The target is dirigent protein 21-like, from Typha.

Target sequence: MYVIDDSLTDGPSPTSAVVGRAQGFYMFASLKDSALLVNMNVVLTEGKYNGSTLAILGWDPILSPVRELSVVGGSGLFRMARGYVIWKTYLFNITTGDAVLELDVYAMQVKKCSVSN

Starting binder sequence: SAMPMFVRVELAEKDEKYANNVLAVFQKVMGKDMTYEIDGNVLLFTMKDTKKNEKRVKKILRRLKKLVKKKNMAPITVYIPTFPGGGRLYQQHN

Predicted structure:
């Protein structure tokens, strides 16, 4: 099991503004293939979503440069959120193991139309 | 161009007969600026994720409240994307 505790930025540069953190873990989850189970919170620390979180769970086949993860919930303004994340390797430094990962986040909020009031 | 936005509408089973009334509400506001699929009591609408269409969806929700009252429907569950147009983030892994 490996810890995830990464800054989330609004651009690919390490000097881009920090808007949150990705916090969680990943582990090998296949006897045959190199595939990971990824479980992390996207914790937002800026703007109107400050203090809100998205809960992300997914299957990550390591050899694929593009993965789809599920938004299985959230907190604060994202309470009961559902959706998906397209998770891509933007840059990978083979020497250091450092990476920049791109997240396209599609989160839906459940809203109900009230009957009478 | 803008990313697609999916608006999913779920009616109570007893209210499936009102699916076309829900569609008409969307059509009046969106015209040709959307596509749709209907499967029983579930409707899926696809449109561009723009500020204009966010406002249109708010208008649609208000009209749906009137429809629910007029037809004495159970509450409608609507799934609307809420992550704003900066939905791209970068994870700095060290």
């Amino acid at each position: 099991m490996y810890v995830i505790d990464d800054s989330l930025t609004d651009g690919p540069s390490p000097t881009s503004a920090v808007v949150g953190r990705a916090q969680g873990f990943y582990m090998f989850a296949s006897l045959k293939d190199s595939a990971l189970l990824v479980n992390m919170n996207v914790v937002l620390t800026e703007g109107k979503y400050n203090g809100s979180t998205l809960a992300i769970l997914g299957w990550d086949p390591i050899l694929s440069p593009v993965r789809e993860l599920s938004v299985v919930g959230g907190s604060g303004l994202f309470r009961m959120a559902r959706g998906y994340v397209i998770w891509k390797t933007y840059l990978f430094n083979i020497t250091t193991g450092d990476a920049v990962l791109e997240l396209d986040v599609y989160a839906m909020q459940v809203k109900k139309c009230s009957v009478s009031n | 161009s803008a990313m697609p936005m999916f608006v999913r509408v779920e009616l109570a089973e007893k209210d499936e007969k009102y699916a076309n009334n829900v569609l008409a509400v969307f059509q009046k506001v969106m015209g040709k600026d959307m596509t749709y699929e209907i499967d029983g009591n579930v409707l899926l609408f696809t449109m561009k994720d723009t500020k204009k269409n966010e406002k249109r969806v708010k208008k649609i929700l208000r009209r749906l409240k009137k429809l629910v009252k007029k037809k004495n429907m159970a509450p409608i569950t609507v799934y609307i994307p809420t992550f704003p147009g900066g939905g791209r983030l970068y994870q700095q892994h060290n």

All structures and binding effects described here are predicted by computation, not measured in a laboratory.

## Design 1

F83V + Q91I + Q92L is predicted to weaken binding. The edits shrink a binder loop residue and replace two polar glutamines in its fifth strand with hydrophobic side chains. Neither this design nor the starting binder docks convincingly, so contacts cannot explain the loss. The starting binder remains the parent sequence.

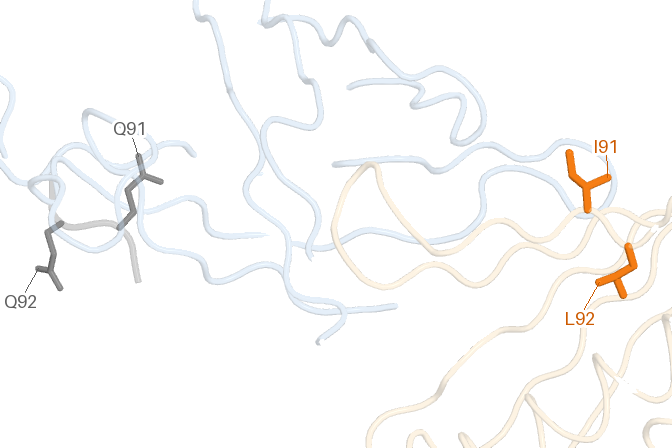
Q91I + Q92L, with the old binder overlaid on the new pose, old side chains gray and new ones orange; target residues, blue elsewhere, are too distant to appear. Dashes in these pictures mark polar contacts in a single prediction; only those that persist from model to model count as bonds in the text.

## Design 2

I76F + R88E leaves predicted binding about the same. The binder's fourth strand gains an aromatic ring and a charge in the fifth is reversed, but its placement stays uncertain. Neither edit is kept.

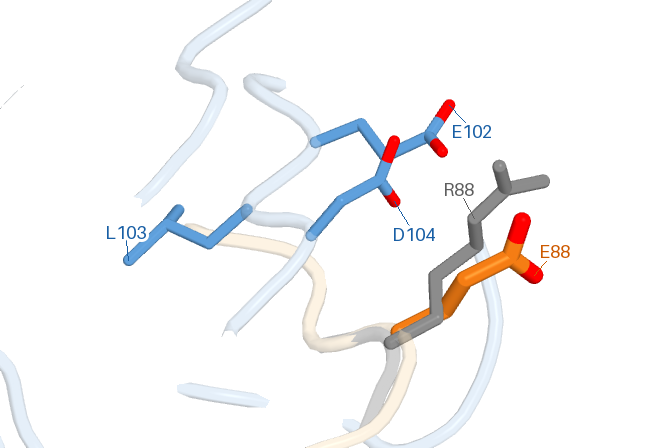
R88E with target Glu102, Leu103 and Asp104.

## Design 3

M73F + V78A ranks about level with the parent sequence. Putting a ring in a binder loop and trimming a fourth-strand side chain yields no reliable binding mode, and both edits are dropped.

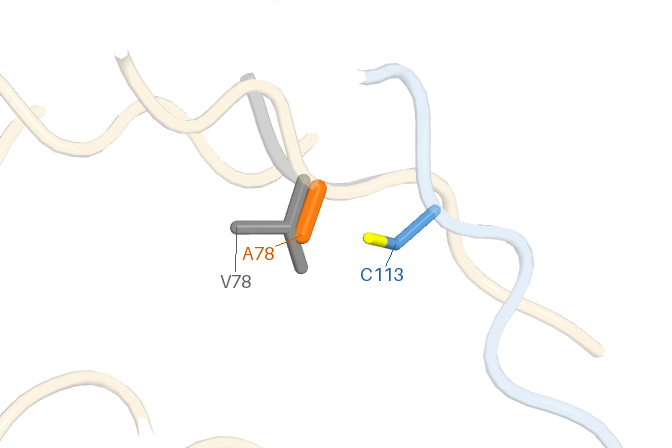
V78A with target Cys113, the old binder overlaid on the new pose.

## Design 4

With F83Q + Q91M, predicted binding is essentially unchanged. The binder loop becomes more polar and the fifth strand more hydrophobic, yet there is still no dependable interface to interpret. The parent sequence stays.

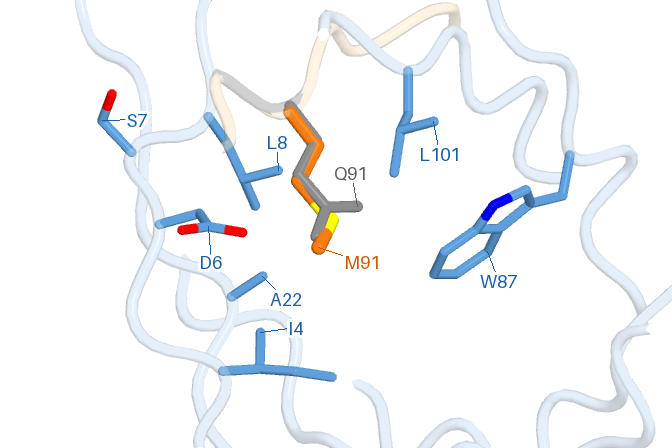
Q91M with target residues including Asp6, Leu8, Trp87 and Leu101.

## Design 5

V68W + T82I brings no clear predicted gain or loss. Extra hydrophobic bulk in the binder's second helix and fourth strand leaves the docking unresolved, and is not carried forward.

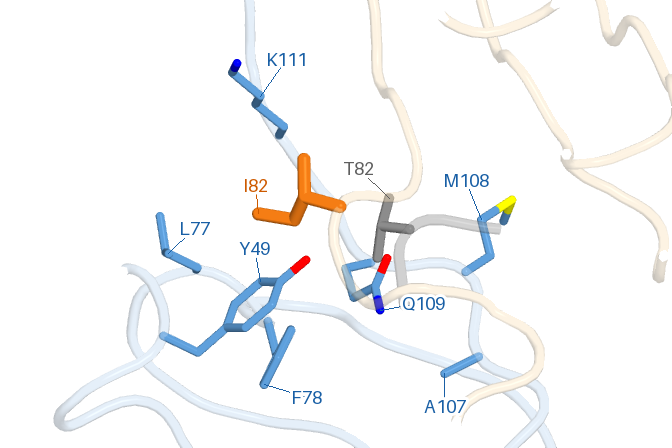
T82I with target residues including Ala107, Met108, Gln109 and Lys111.

## Design 6

Y79F + I80L + Q92N ranks much like the parent sequence. These conservative strand edits remove a hydroxyl, move a branch and shorten an amide side chain. The binder still has no well-defined position, and all are discarded.

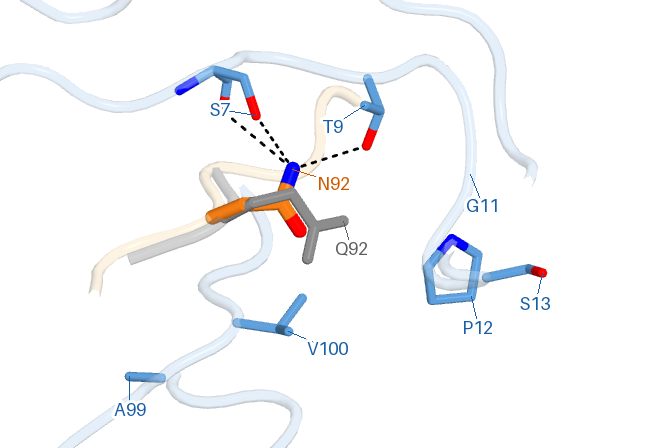
Q92N with target residues including Ser7, Thr9, Pro12 and Ser13.

## Design 7

Predicted binding hardly moves with R88V + L89M. The binder's fifth strand loses a positive charge and gains a flexible methionine, without settling onto the target. The starting binder is still the parent sequence.

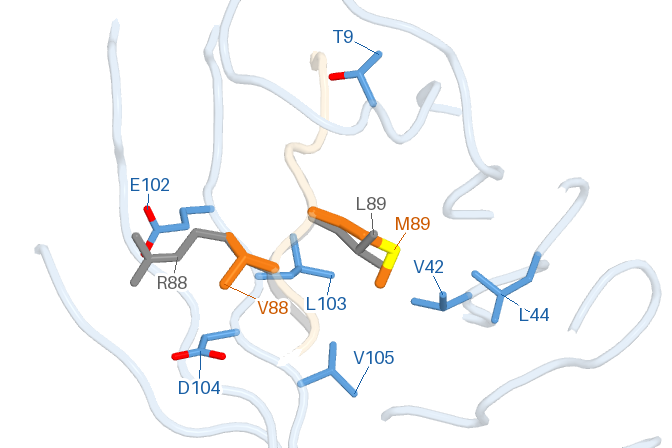
R88V + L89M with target residues including Glu102, Leu103, Asp104 and Val105.

## Design 8

G86W + R88H is predicted to strengthen binding, and the complex now has a credible structure. Binder Trp86, in the loop before the fifth strand, rests against target Tyr106. Binder His88 hydrogen-bonds to target Glu102 and Asp104.

Replacing glycine adds an aromatic surface and may restrain the loop, while histidine offers polar partners to the acidic pair. Neither edit can be credited alone, and both enter the parent sequence.

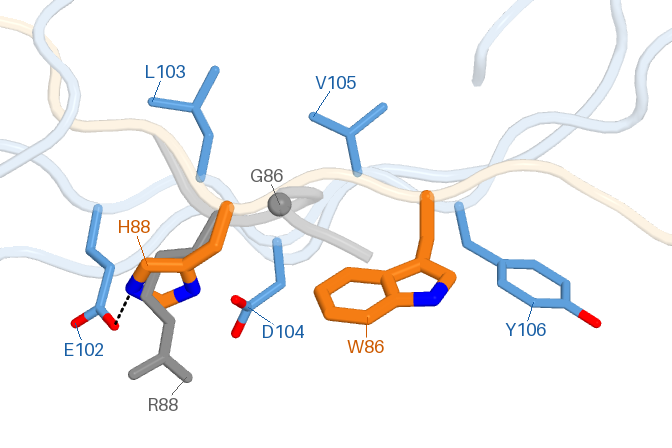
G86W + R88H with target residues Glu102 through Tyr106.

## Design 9

I76M + V78D + T82Y gives a large predicted loss. In the parent sequence, binder Ile76, Val78 and Thr82 form backbone hydrogen bonds with target Val115, Cys113 and Gln109, respectively, pairing the fourth strand with the target's C-terminal strand. After the edits, the docking becomes uncertain again.

All three original residues are beta-branched, a shape that favors strands, and aspartate is a particularly poor strand former. Disturbed pairing is therefore a plausible cause. The edits are dropped.

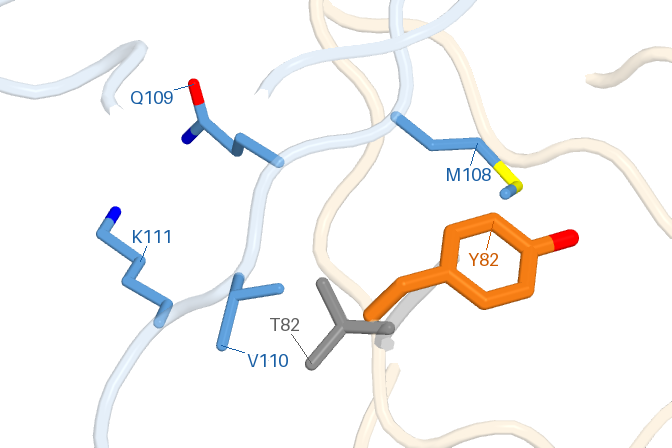
T82Y with target Met108, Gln109, Val110 and Lys111.

## Design 10

P81Y + Q91F + H93W produces a large predicted gain. In the binder's fourth strand, Tyr81 keeps proline's contact with target Met108 and also reaches Val110.

In the fifth strand, Phe91 gives up glutamine's hydrogen bonds to target Asp6 and Trp87. It nestles among target Leu8, Ala22 and Leu101 as before, and extends its packing to Ile4, Met40, Trp87 and Leu103. Binder Trp93 likewise loses histidine's hydrogen bond to target Asp6, keeps Ala99, and adds Tyr26, Leu36 and Leu101. Both positions retain their backbone pairing.

Covering this mostly hydrophobic surface seems worth more than the lost polar bonds, though the contributions cannot be separated. All three edits join the parent sequence.

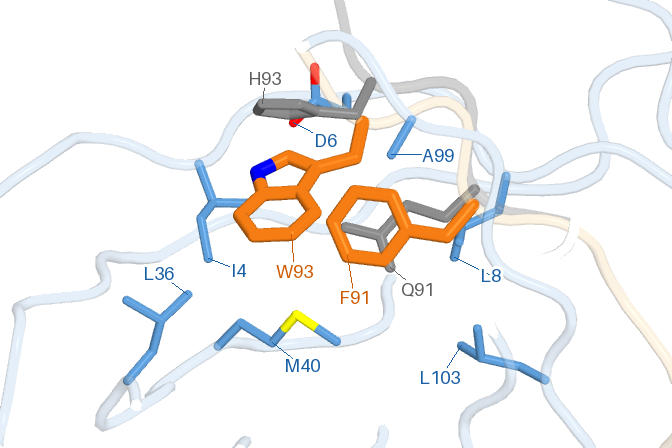
Q91F + H93W with target residues including Ile4, Asp6, Leu36, Met40 and Leu103.

## Design 11

With H88R + F91I, predicted binding is improved. Restoring binder Arg88 turns histidine's hydrogen bonds with target Glu102 and Asp104 into salt bridges, a natural match for an acidic patch. Binder Ile91 no longer reaches target Ile4 or Trp87 but keeps the other hydrophobic neighbors, while binder Trp93 picks up Ile4.

Charge pairing, a better fit for the strand-favoring isoleucine, or both may be responsible. Ile91 also appeared in Design 1, which ranked worse, so its value may depend on the surrounding sequence. Both edits are kept.

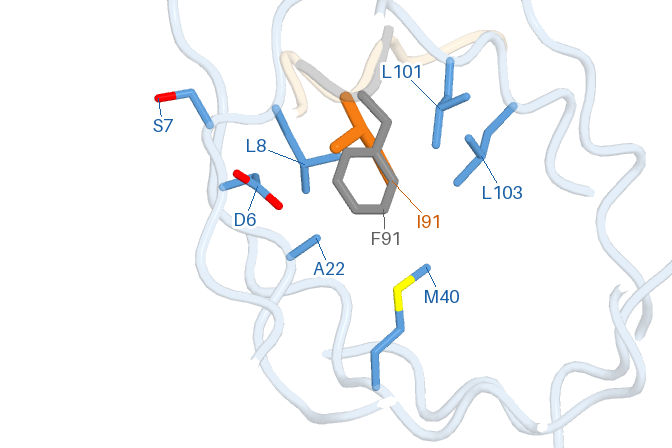
F91I with target residues including Leu8, Ala22, Met40, Leu101 and Leu103.

## Design 12

Y79H + Y81R + W93F ranks far worse than the parent sequence. Binder Phe93 touches target Asp6 and Ala99 but loses tryptophan's reach to Ile4, Tyr26 and Leu101. Binder His79 and Arg81 keep the same target neighbors as the tyrosines, though they present more polar groups to Val110 and Met108.

Poorer hydrophobic coverage could explain the predicted loss, with no single edit isolated. None is retained.

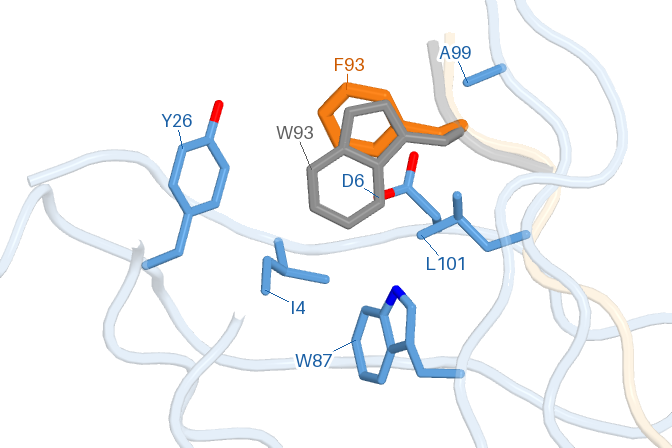
W93F with target residues including Ile4, Asp6, Tyr26, Ala99 and Leu101.

## Design 13

V78I + Y79V is predicted to weaken binding. Binder Ile78 preserves valine's backbone bond and packing with target Cys113. Binder Val79, however, only grazes the Val110 to Lys112 stretch of the target, where tyrosine lay against Val110 and Lys112. Binder Thr77 also loses target Lys112, and binder Lys65 loses Ser116.

Valine may be too short to cover this surface. The parent sequence stands.

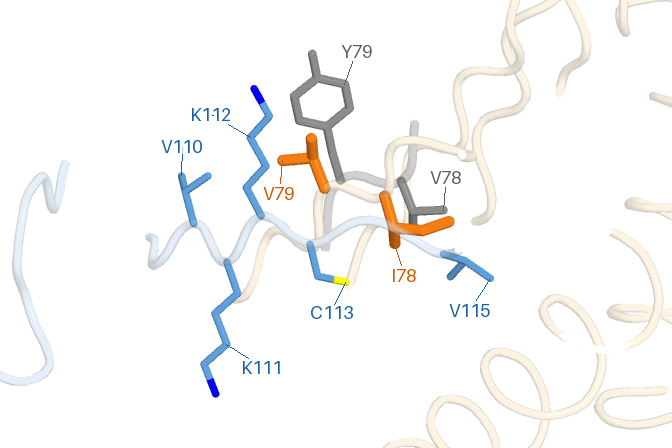
V78I + Y79V with target Val110, Lys111, Lys112, Cys113 and Val115.

## Design 14

Predicted binding is reduced by V78L + Q92I. Binder Leu78 keeps its backbone bond to target Cys113, but its side chain shifts to Val115. Binder Ile92 adds contact with target Val100 while giving up glutamine's hydrogen bonds to Thr9 and to the backbone of Pro12 and Ser13.

A hydrophobic side chain cannot satisfy this polar loop, which may account for part of the loss. Both edits are set aside.

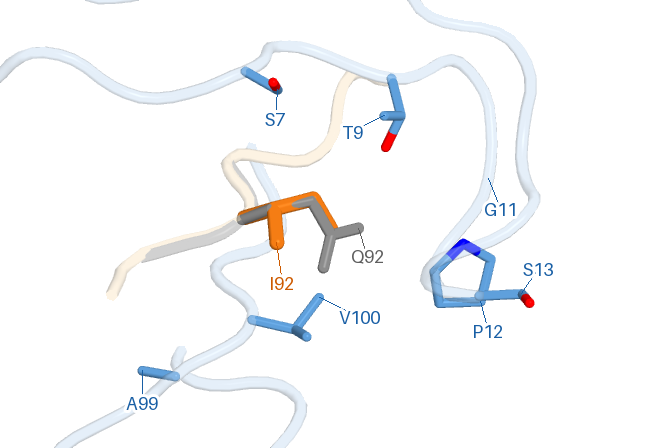
Q92I with target residues including Thr9, Pro12, Ser13 and Val100.

## Design 15

L89I + I91T leads to a large predicted loss. Binder Ile89 gains packing against target Leu8, Leu103 and Val105. Binder Thr91 adds a hydrogen bond to the backbone of target Leu101 but withdraws from Asp6, Ala22 and Met40.

Backbone pairing survives at both positions, so a small polar residue underfilling the hydrophobic pocket is a likely explanation, although Ile89 may contribute. Neither edit is adopted.

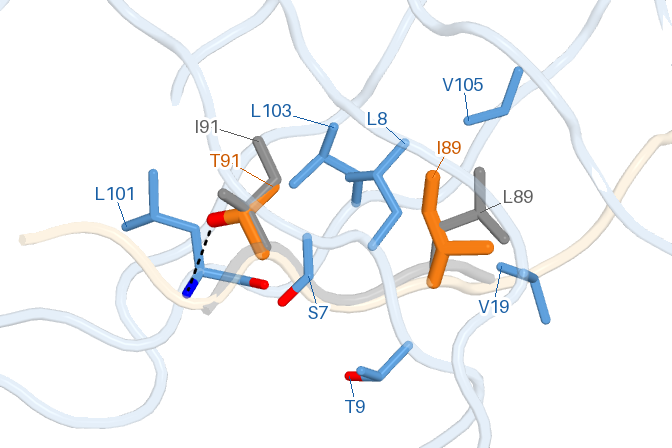
L89I + I91T with target residues including Leu8, Leu101, Leu103 and Val105.

## Design 16

I76P + Y79F ranks far worse. Binder Pro76 touches target Val115 but loses isoleucine's backbone hydrogen bond to it. The binder's second helix shifts its contacts from target Ser116 and Asn117 toward Cys113 and Val115. Binder Phe79 keeps tyrosine's contacts with target Val110 and Lys112.

Proline has no backbone NH to donate, making it the likelier cause, though the missing tyrosine hydroxyl could also matter. The parent sequence is retained.

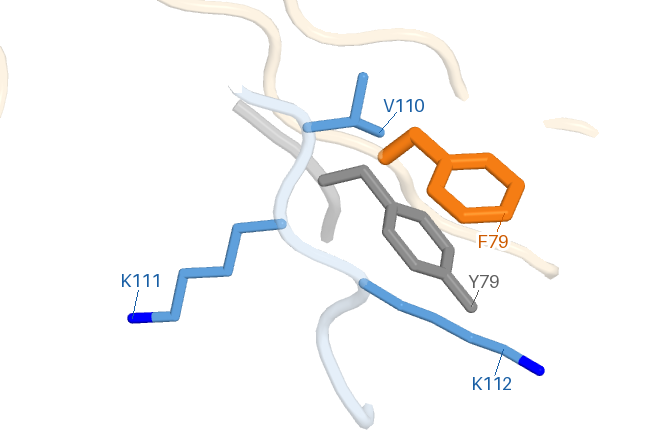
Y79F with target Val110, Lys111 and Lys112.

## What the predictions favor

Design 11 is the best overall, with a confidently modelled interface and a large predicted gain over the start. Its net edits are P81Y + G86W + Q91I + H93W.

Final binder sequence: SAMPMFVRVELAEKDEKYANNVLAVFQKVMGKDMTYEIDGNVLLFTMKDTKKNEKRVKKILRRLKKLVKKKNMAPITVYIYTFPGWGRLYIQWN

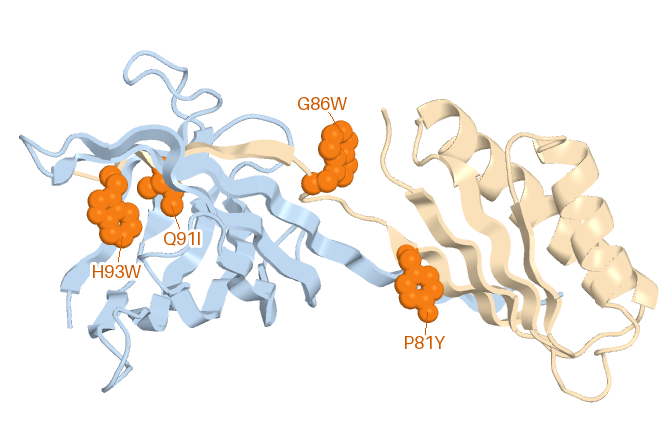
The whole final complex, with the target pale blue, the binder pale orange and side chains that differ from the start as orange spheres.

The predictions favor a binder that pairs backbone to backbone with the target's strands. Binder positions 76, 78, 80 and 82 run along target Val115 to Gln109. Positions 87, 89, 91 and 93 follow target Val105 to Ala99, while 90 and 92 pair with Thr9 and Ser7.

On that framework, the favored side chains are a sizable hydrophobe at binder position 91 for the pocket around target Leu8, Met40 and Leu101, and tryptophan at 93 to reach Ile4 and Tyr26. Tyrosines at binder 79 and 81 cover target Met108, Val110 and Lys112. Polar sites call for polar partners: binder Arg88 for target Glu102 and Asp104, binder Tyr90 for Glu102, and binder Gln92 for the Thr9 to Ser13 loop. Binder Trp86 arrived as the docking first became credible, but makes no clear contact in the final model.

Because every design combined edits, the cautions are inferences. The predictions argue against proline at binder position 76, aspartate at 78, a small polar residue at 91, smaller or more polar replacements for the aromatics at 79, 81 and 93, and a hydrophobe in place of Gln92.